Swapping side chains on a nanobody against a bacterial dehydratase

The target is 4a-hydroxytetrahydrobiopterin dehydratase from Streptacidiphilus.

Target sequence: MMREPLADAAVTQGLASAPGWSREGDSLVAAYKPGRDRVLAFYTALAALEDELNHHATVTILYGSVALRVNTHDAGDRITATDLRFAERVAALAKDLDVPNT

Starting nanobody, numbered sequentially along the chain: EVQLVESGGGLVQTGDSLRLSCAASGSKYEILNMAWFRQAPGKQRELVARVIFLTDITYADFAKVRFTISRDTAKQTVYLQMSSLRPEDTAVYYCAVKLLGLEYWGQGTQVTVSS

All structures and binding effects here are computed, not measured, and may be mistaken.

Problem 1. What does N33S+D56E, in the binder's CDR1 and CDR2 loops, do to the starting design?

Solution. Predicted affinity rises sharply, and this becomes the working design. Binder Ser33 loses the hydrogen bond that asparagine makes to the backbone of target Asp96. However, binder Glu56, longer than aspartate, forms a salt bridge with target Arg38. Elsewhere, binder Arg50 pairs with target Asp98, and binder Leu102 settles against target Arg89. The added charge pairs plausibly help, but neither swap can be credited alone.

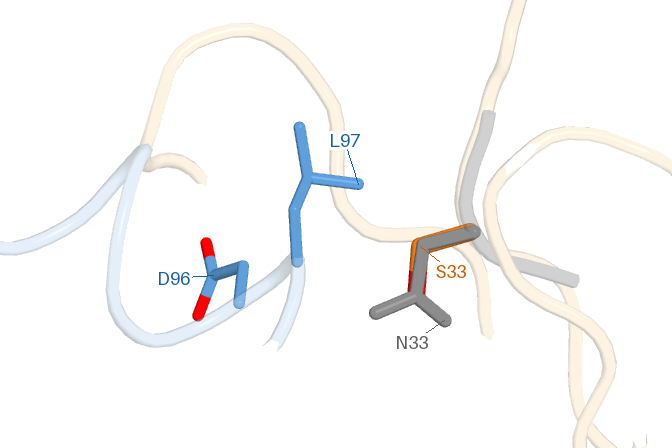
N33S beside target Asp96 and Leu97, with the old side chain gray, the new one orange and the target's residues blue. Throughout, dashed lines are the polar contacts of just the one model drawn; only those that persist from model to model count as bonds in the text.

Problem 2. How does L32N+F53L, in CDR1 and CDR2, compare with the working design?

Solution. It ranks far lower and is dropped. Binder Leu32 rests against target Leu97, which polar Asn32 only grazes. Binder Phe53 fits among target Arg38, Ala41, Phe42, Leu97 and Val99, whereas the smaller leucine misses Phe42 and Val99. The salt bridge to target Asp98 also goes. Poorer hydrophobic packing is a likely cause.

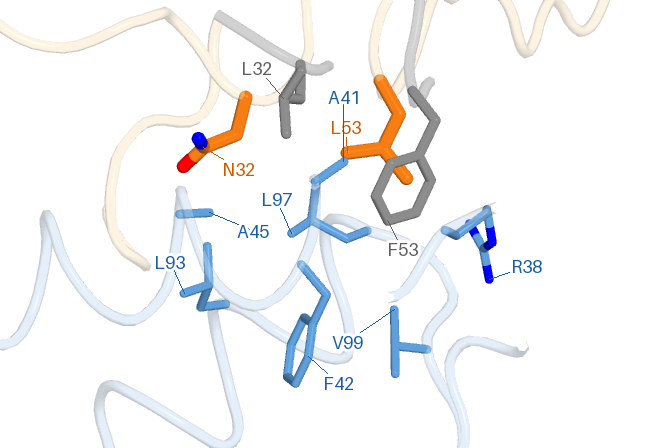
L32N+F53L with target Arg38, Phe42, Leu97 and Val99.

Problem 3. What follows from L54E in CDR2?

Solution. The swap is predicted to impair binding and is not kept. Neither side chain makes steady contact with the target, and binder Glu56 even gains packing against target Arg38, so the contacts do not explain the loss.

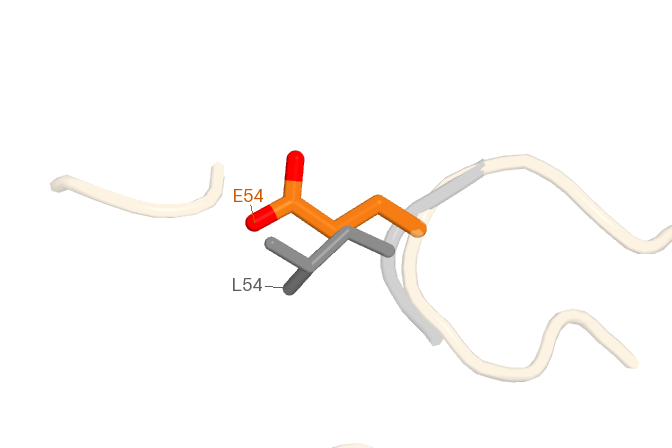
L54E, with no target residue near enough to draw.

Problem 4. How does I52N+F53E, also in CDR2, fare?

Solution. The calculation strongly disfavors it. In the working design, binder Ile52 lies against target Leu97 and Asp98, while binder Phe53 covers the adjoining, largely hydrophobic patch. The variant cannot be placed reliably, perhaps because an amide and a carboxylate are costly to bury there. Both original residues stay.

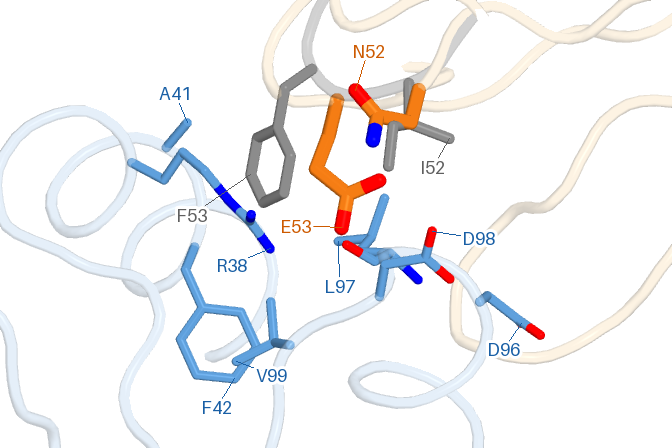
I52N+F53E laid onto the working design's pose, near target Arg38, Phe42, Leu97 and Asp98.

Problem 5. What is the effect of Y29R in CDR1?

Solution. Predicted affinity falls steeply, so binder Tyr29 stays. Its ring lies against target Ala48, and it hydrogen-bonds to target Glu52. Arginine could in principle pair with that glutamate, yet no trustworthy pose emerges, which suggests that a positive charge cannot replace the ring's fit.

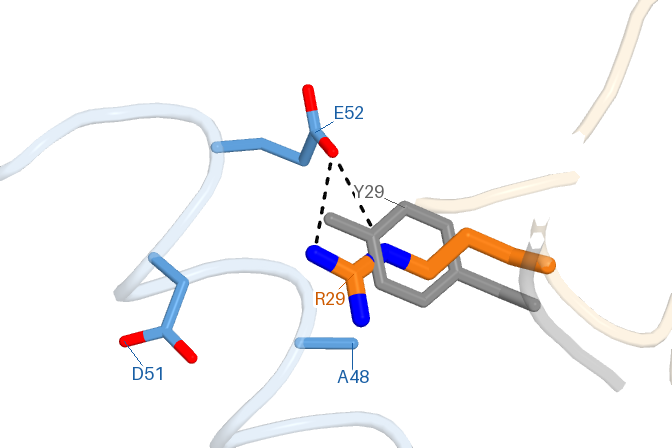
Y29R with target Ala48, Asp51 and Glu52.

Problem 6. Where does E56W+G101Y, in CDR2 and CDR3, rank?

Solution. It ranks far below the working design and is discarded. Tryptophan cannot reproduce binder Glu56's salt bridge to target Arg38. Binder Gly101 skims target Arg89, Ala92, Leu93 and Asp96, where a tyrosine may lack room. The variant's placement is uncertain, and either swap could be responsible.

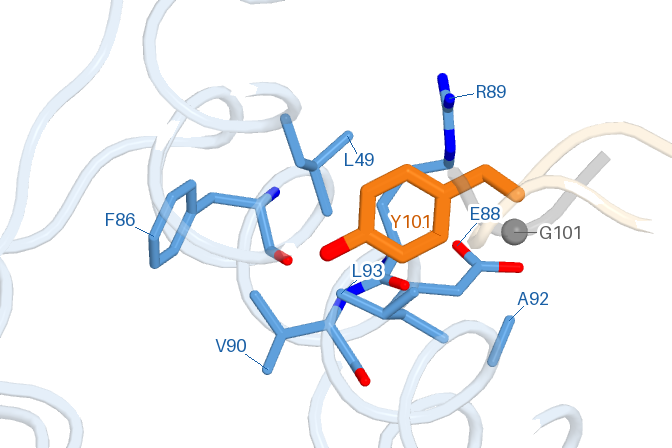
G101Y laid onto the working design's pose, near target Arg89, Ala92 and Leu93.

Problem 7. What happens with L32F+F53Y, in CDR1 and CDR2?

Solution. By the model, this variant is much less likely to bind, and it is set aside. Both original side chains touch target Leu97, and both replacements are larger. Crowding or a buried hydroxyl may be the trouble, but there is no dependable pose to check.

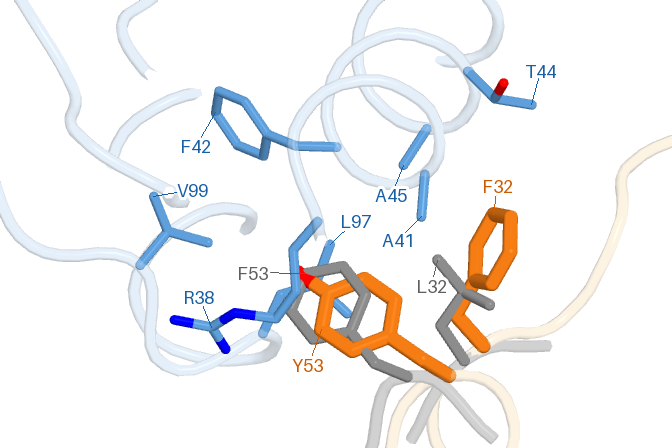
L32F+F53Y with target Ala41, Phe42, Ala45 and Leu97.

Problem 8. How does the calculation treat Y29D+S33G in CDR1?

Solution. The pair is heavily disfavored and goes no further. Aspartate removes the binder's ring from target Ala48 and would bring negative charge near target Glu52. Binder Ser33 has only light contact with target Asp96 and Leu97 to lose. Y29D is therefore the likelier cause, though it is not isolated and the variant's pose is unresolved.

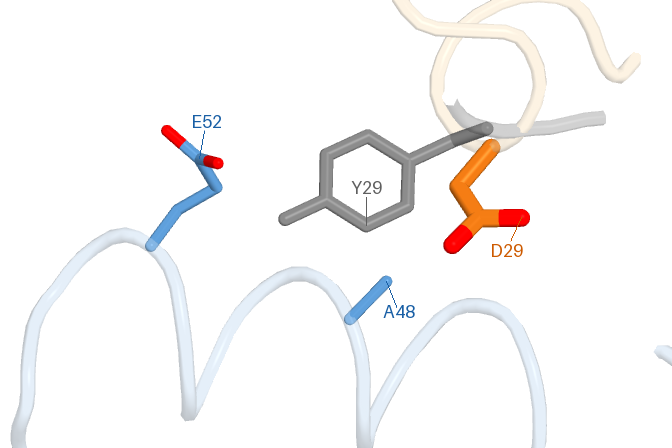
Y29D laid onto the working design's pose, beside target Ala48 and Glu52.

Problem 9. What does R50K+T55N in CDR2 do?

Solution. It is predicted to improve binding, and both swaps join the working design. Binder Lys50 keeps the salt bridge that arginine makes with target Asp98, while binder position 55 has no steady contact before or after. The contacts leave the gain unexplained.

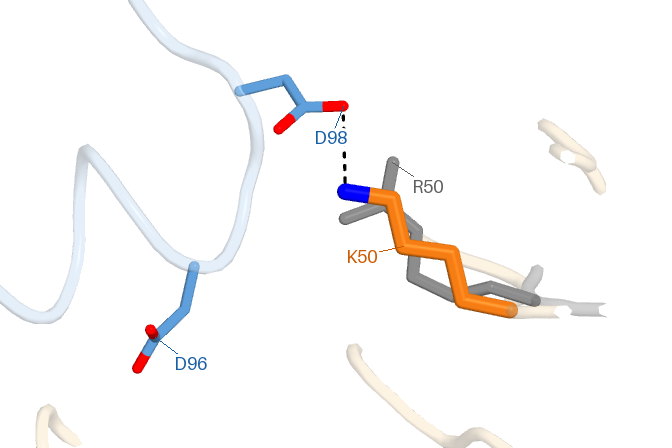
R50K with target Asp96 and Asp98.

Problem 10. How does K50W in CDR2 compare?

Solution. It ranks much lower, and binder Lys50 is retained. Tryptophan leans against target Asp96 but gives up the salt bridge to target Asp98, which also loses its packing with binder Ile52. A new hydrogen bond from binder Ser33 to the target's Asp96 backbone apparently cannot compensate.

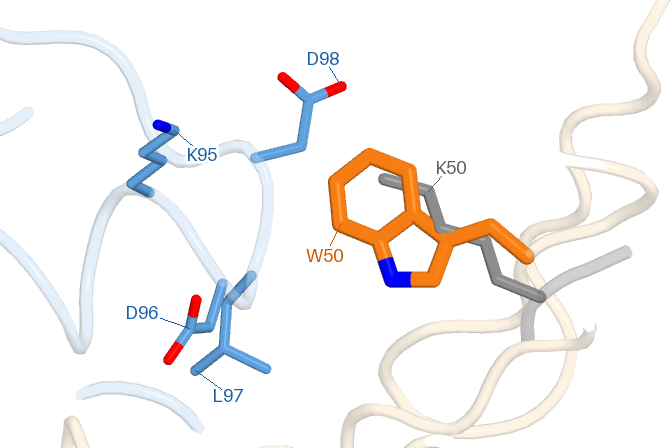
K50W with target Lys95, Asp96, Leu97 and Asp98.

Problem 11. What comes of K98F in CDR3?

Solution. Predicted affinity rises, and the swap enters the working design. Binder Lys98 both lies against target Asp96 and forms a salt bridge with it. Phenylalanine keeps only the packing, while binder Ser33 gains a hydrogen bond to that aspartate's backbone. A salt bridge must repay the cost of stripping water from its charges, so this one may be worth less than the new arrangement.

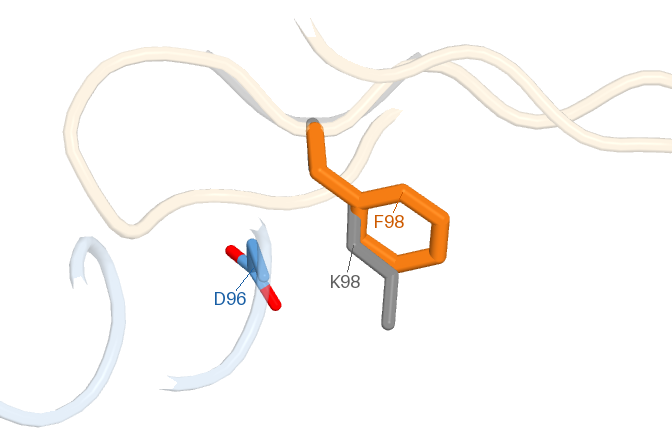
K98F beside target Asp96.

Problem 12. How does K50H+L102E, in CDR2 and CDR3, fare?

Solution. It is predicted to impair binding severely and is not adopted. Binder Glu102 keeps leucine's contact with target Arg89 and adds a salt bridge. Binder His50, shorter than lysine and mostly neutral, loses the bridge to target Asp98 and only brushes target Asp96. Together with K50W, this trial suggests that the Asp98 pairing matters, although L102E may carry its own cost.

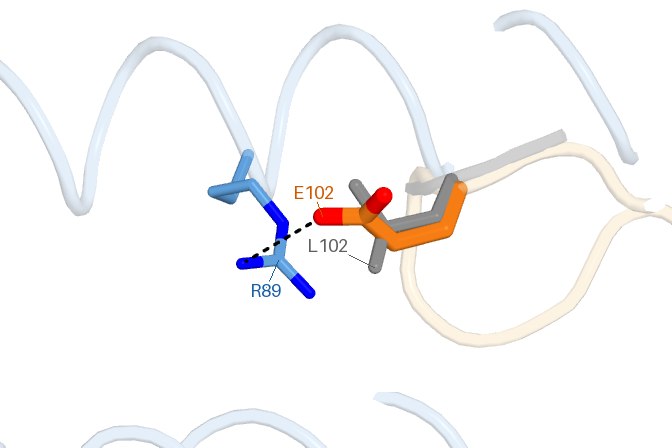
L102E beside target Arg89.

Problem 13. What is predicted for F53W+L100V, in CDR2 and CDR3?

Solution. Computed affinity falls a long way, and the working design stands. Binder Leu100 nestles against target Ala48, Leu49 and Glu52, with a backbone hydrogen bond to target Arg89. Valine may be too short there, and tryptophan too bulky for binder Phe53's site. Without a reliable pose, both ideas are conjecture.

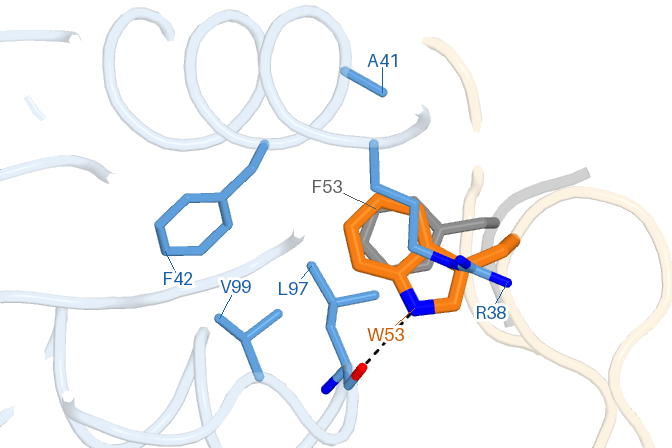
F53W with target Arg38, Ala41, Phe42, Leu97 and Val99.

Problem 14. Where does S33K+F53Y, in CDR1 and CDR2, rank?

Solution. It ranks lower and is left behind. Binder Lys33 preserves the hydrogen bond to the backbone of target Asp96 and adds packing there. Binder Tyr53 gains a hydrogen bond to the backbone of target Leu97 but loses target Phe42 and Val99. That hydrophobic loss may outweigh the additions.

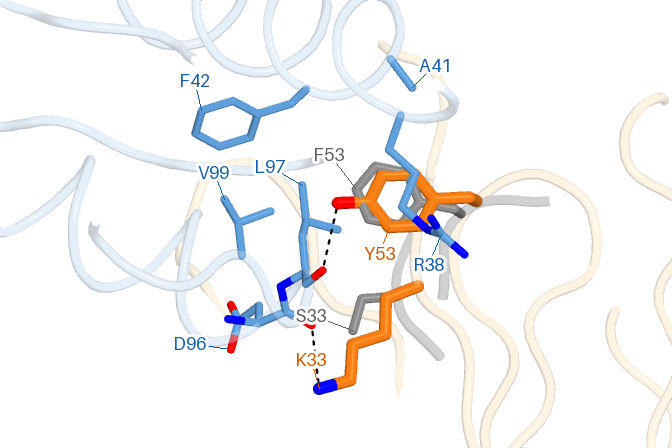
S33K+F53Y with target Phe42, Asp96, Leu97 and Val99.

Problem 15. What does F53Q in CDR2 do on its own?

Solution. The model finds binding much less likely, so binder Phe53 remains. Glutamine hydrogen-bonds to target Arg38 and still meets target Leu97, but packing with target Ala41, Phe42 and Val99 disappears. Binder Leu32 also loses its hold on target Leu97. A polar bond seems a poor trade for the ring.

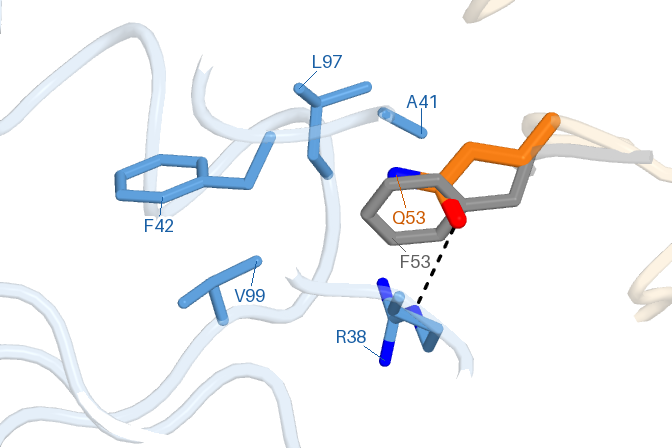
F53Q with target Arg38, Ala41, Phe42, Leu97 and Val99.

Problem 16. What about F53T at the same position?

Solution. This swap is strongly disfavored by the calculation and is dropped. Of the whole patch that phenylalanine covers, threonine just reaches target Ala41. It is probably too small to fill the site.

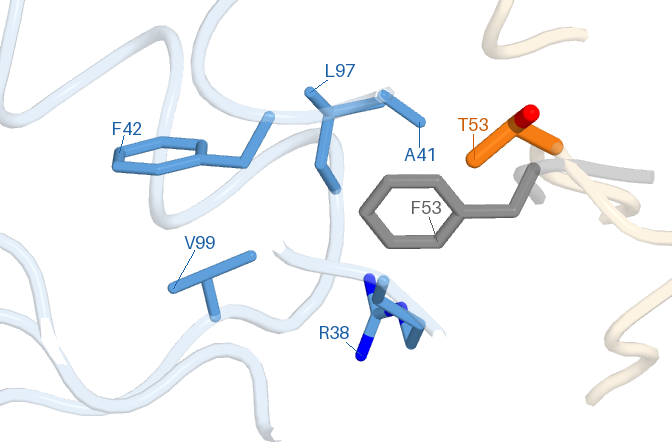
F53T with target Arg38, Ala41, Phe42, Leu97 and Val99.

Problem 17. What follows from L100M+G101D in CDR3?

Solution. Predicted affinity falls sharply, and neither swap is kept. Flexible methionine may fit target Ala48 and Leu49 less well than leucine, and aspartate would add bulk and like charge near target Asp96. The variant has no convincing placement to confirm either reading.

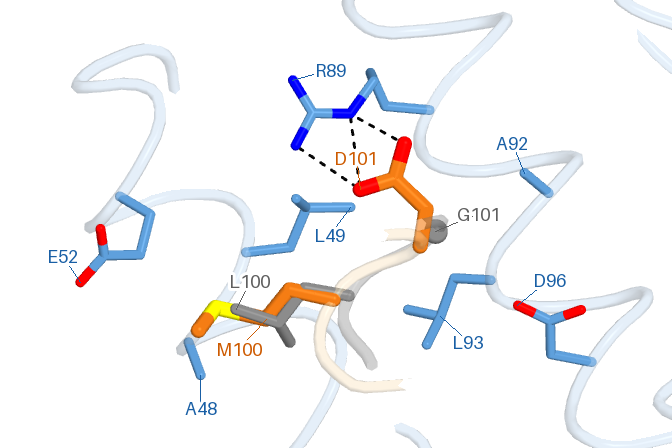
L100M+G101D with target Ala48, Leu49, Arg89 and Asp96.

Problem 18. What is the effect of S33G alone in CDR1?

Solution. Predicted affinity is essentially unchanged, and the working design keeps Ser33. Glycine loses the hydrogen bond to target Asp96 and only grazes target Leu97. Meanwhile, binder Leu100 gains contact with target Ala45, and binder Glu103 comes against target Asp96 despite their like charges. The bond seems dispensable or offset, which also points toward Y29D as the cause in trial 8.

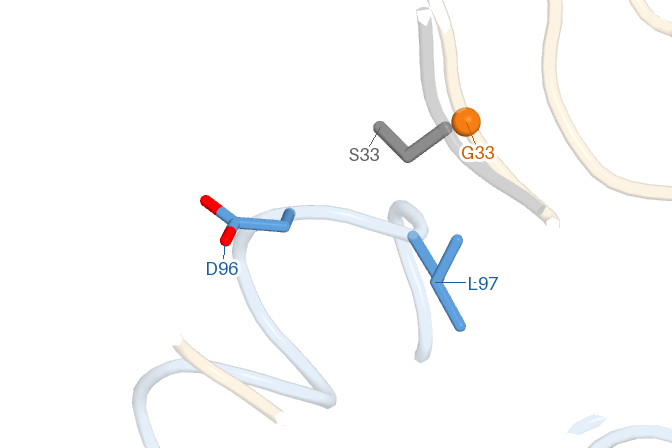
S33G beside target Asp96 and Leu97.

The best design overall comes from trial 11 and carries N33S+R50K+T55N+D56E+K98F. It ranks far higher than the start, and its interface is predicted with confidence.

Final sequence: EVQLVESGGGLVQTGDSLRLSCAASGSKYEILSMAWFRQAPGKQRELVAKVIFLNEITYADFAKVRFTISRDTAKQTVYLQMSSLRPEDTAVYYCAVFLLGLEYWGQGTQVTVSS

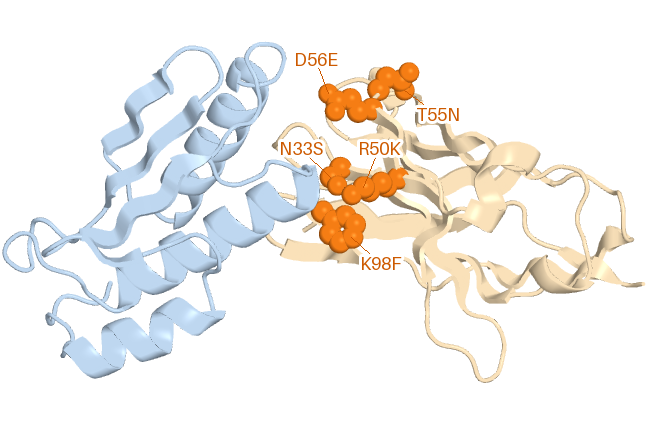
The whole final complex, with the target pale blue, the binder pale orange and the side chains that differ from the start as orange spheres.

The predictions favor a hydrophobic center, with binder Phe53 reaching target Ala41, Phe42, Leu97 and Val99, and binder Leu32 and Ile52 closing around target Leu97. Every variant that replaces Phe53 ranks lower, even with another aromatic, though only glutamine and threonine are tested alone. Near target Ala48 and Glu52, the favored design has the ring and hydroxyl of binder Tyr29 and the aliphatic binder Leu100, followed by a small Gly101. The evidence for binder positions 32, 52, 100 and 101 comes only from paired swaps.

Around that center, the calculation favors a long positive side chain at binder position 50 for target Asp98, glutamate at binder position 56 for target Arg38, and phenylalanine over lysine at binder position 98. Binder position 33 accepts serine or glycine. The predictions argue against making the hydrophobic contacts polar, enlarging binder Gly101, placing glutamate at binder position 54, or giving up the salt bridge to target Asp98.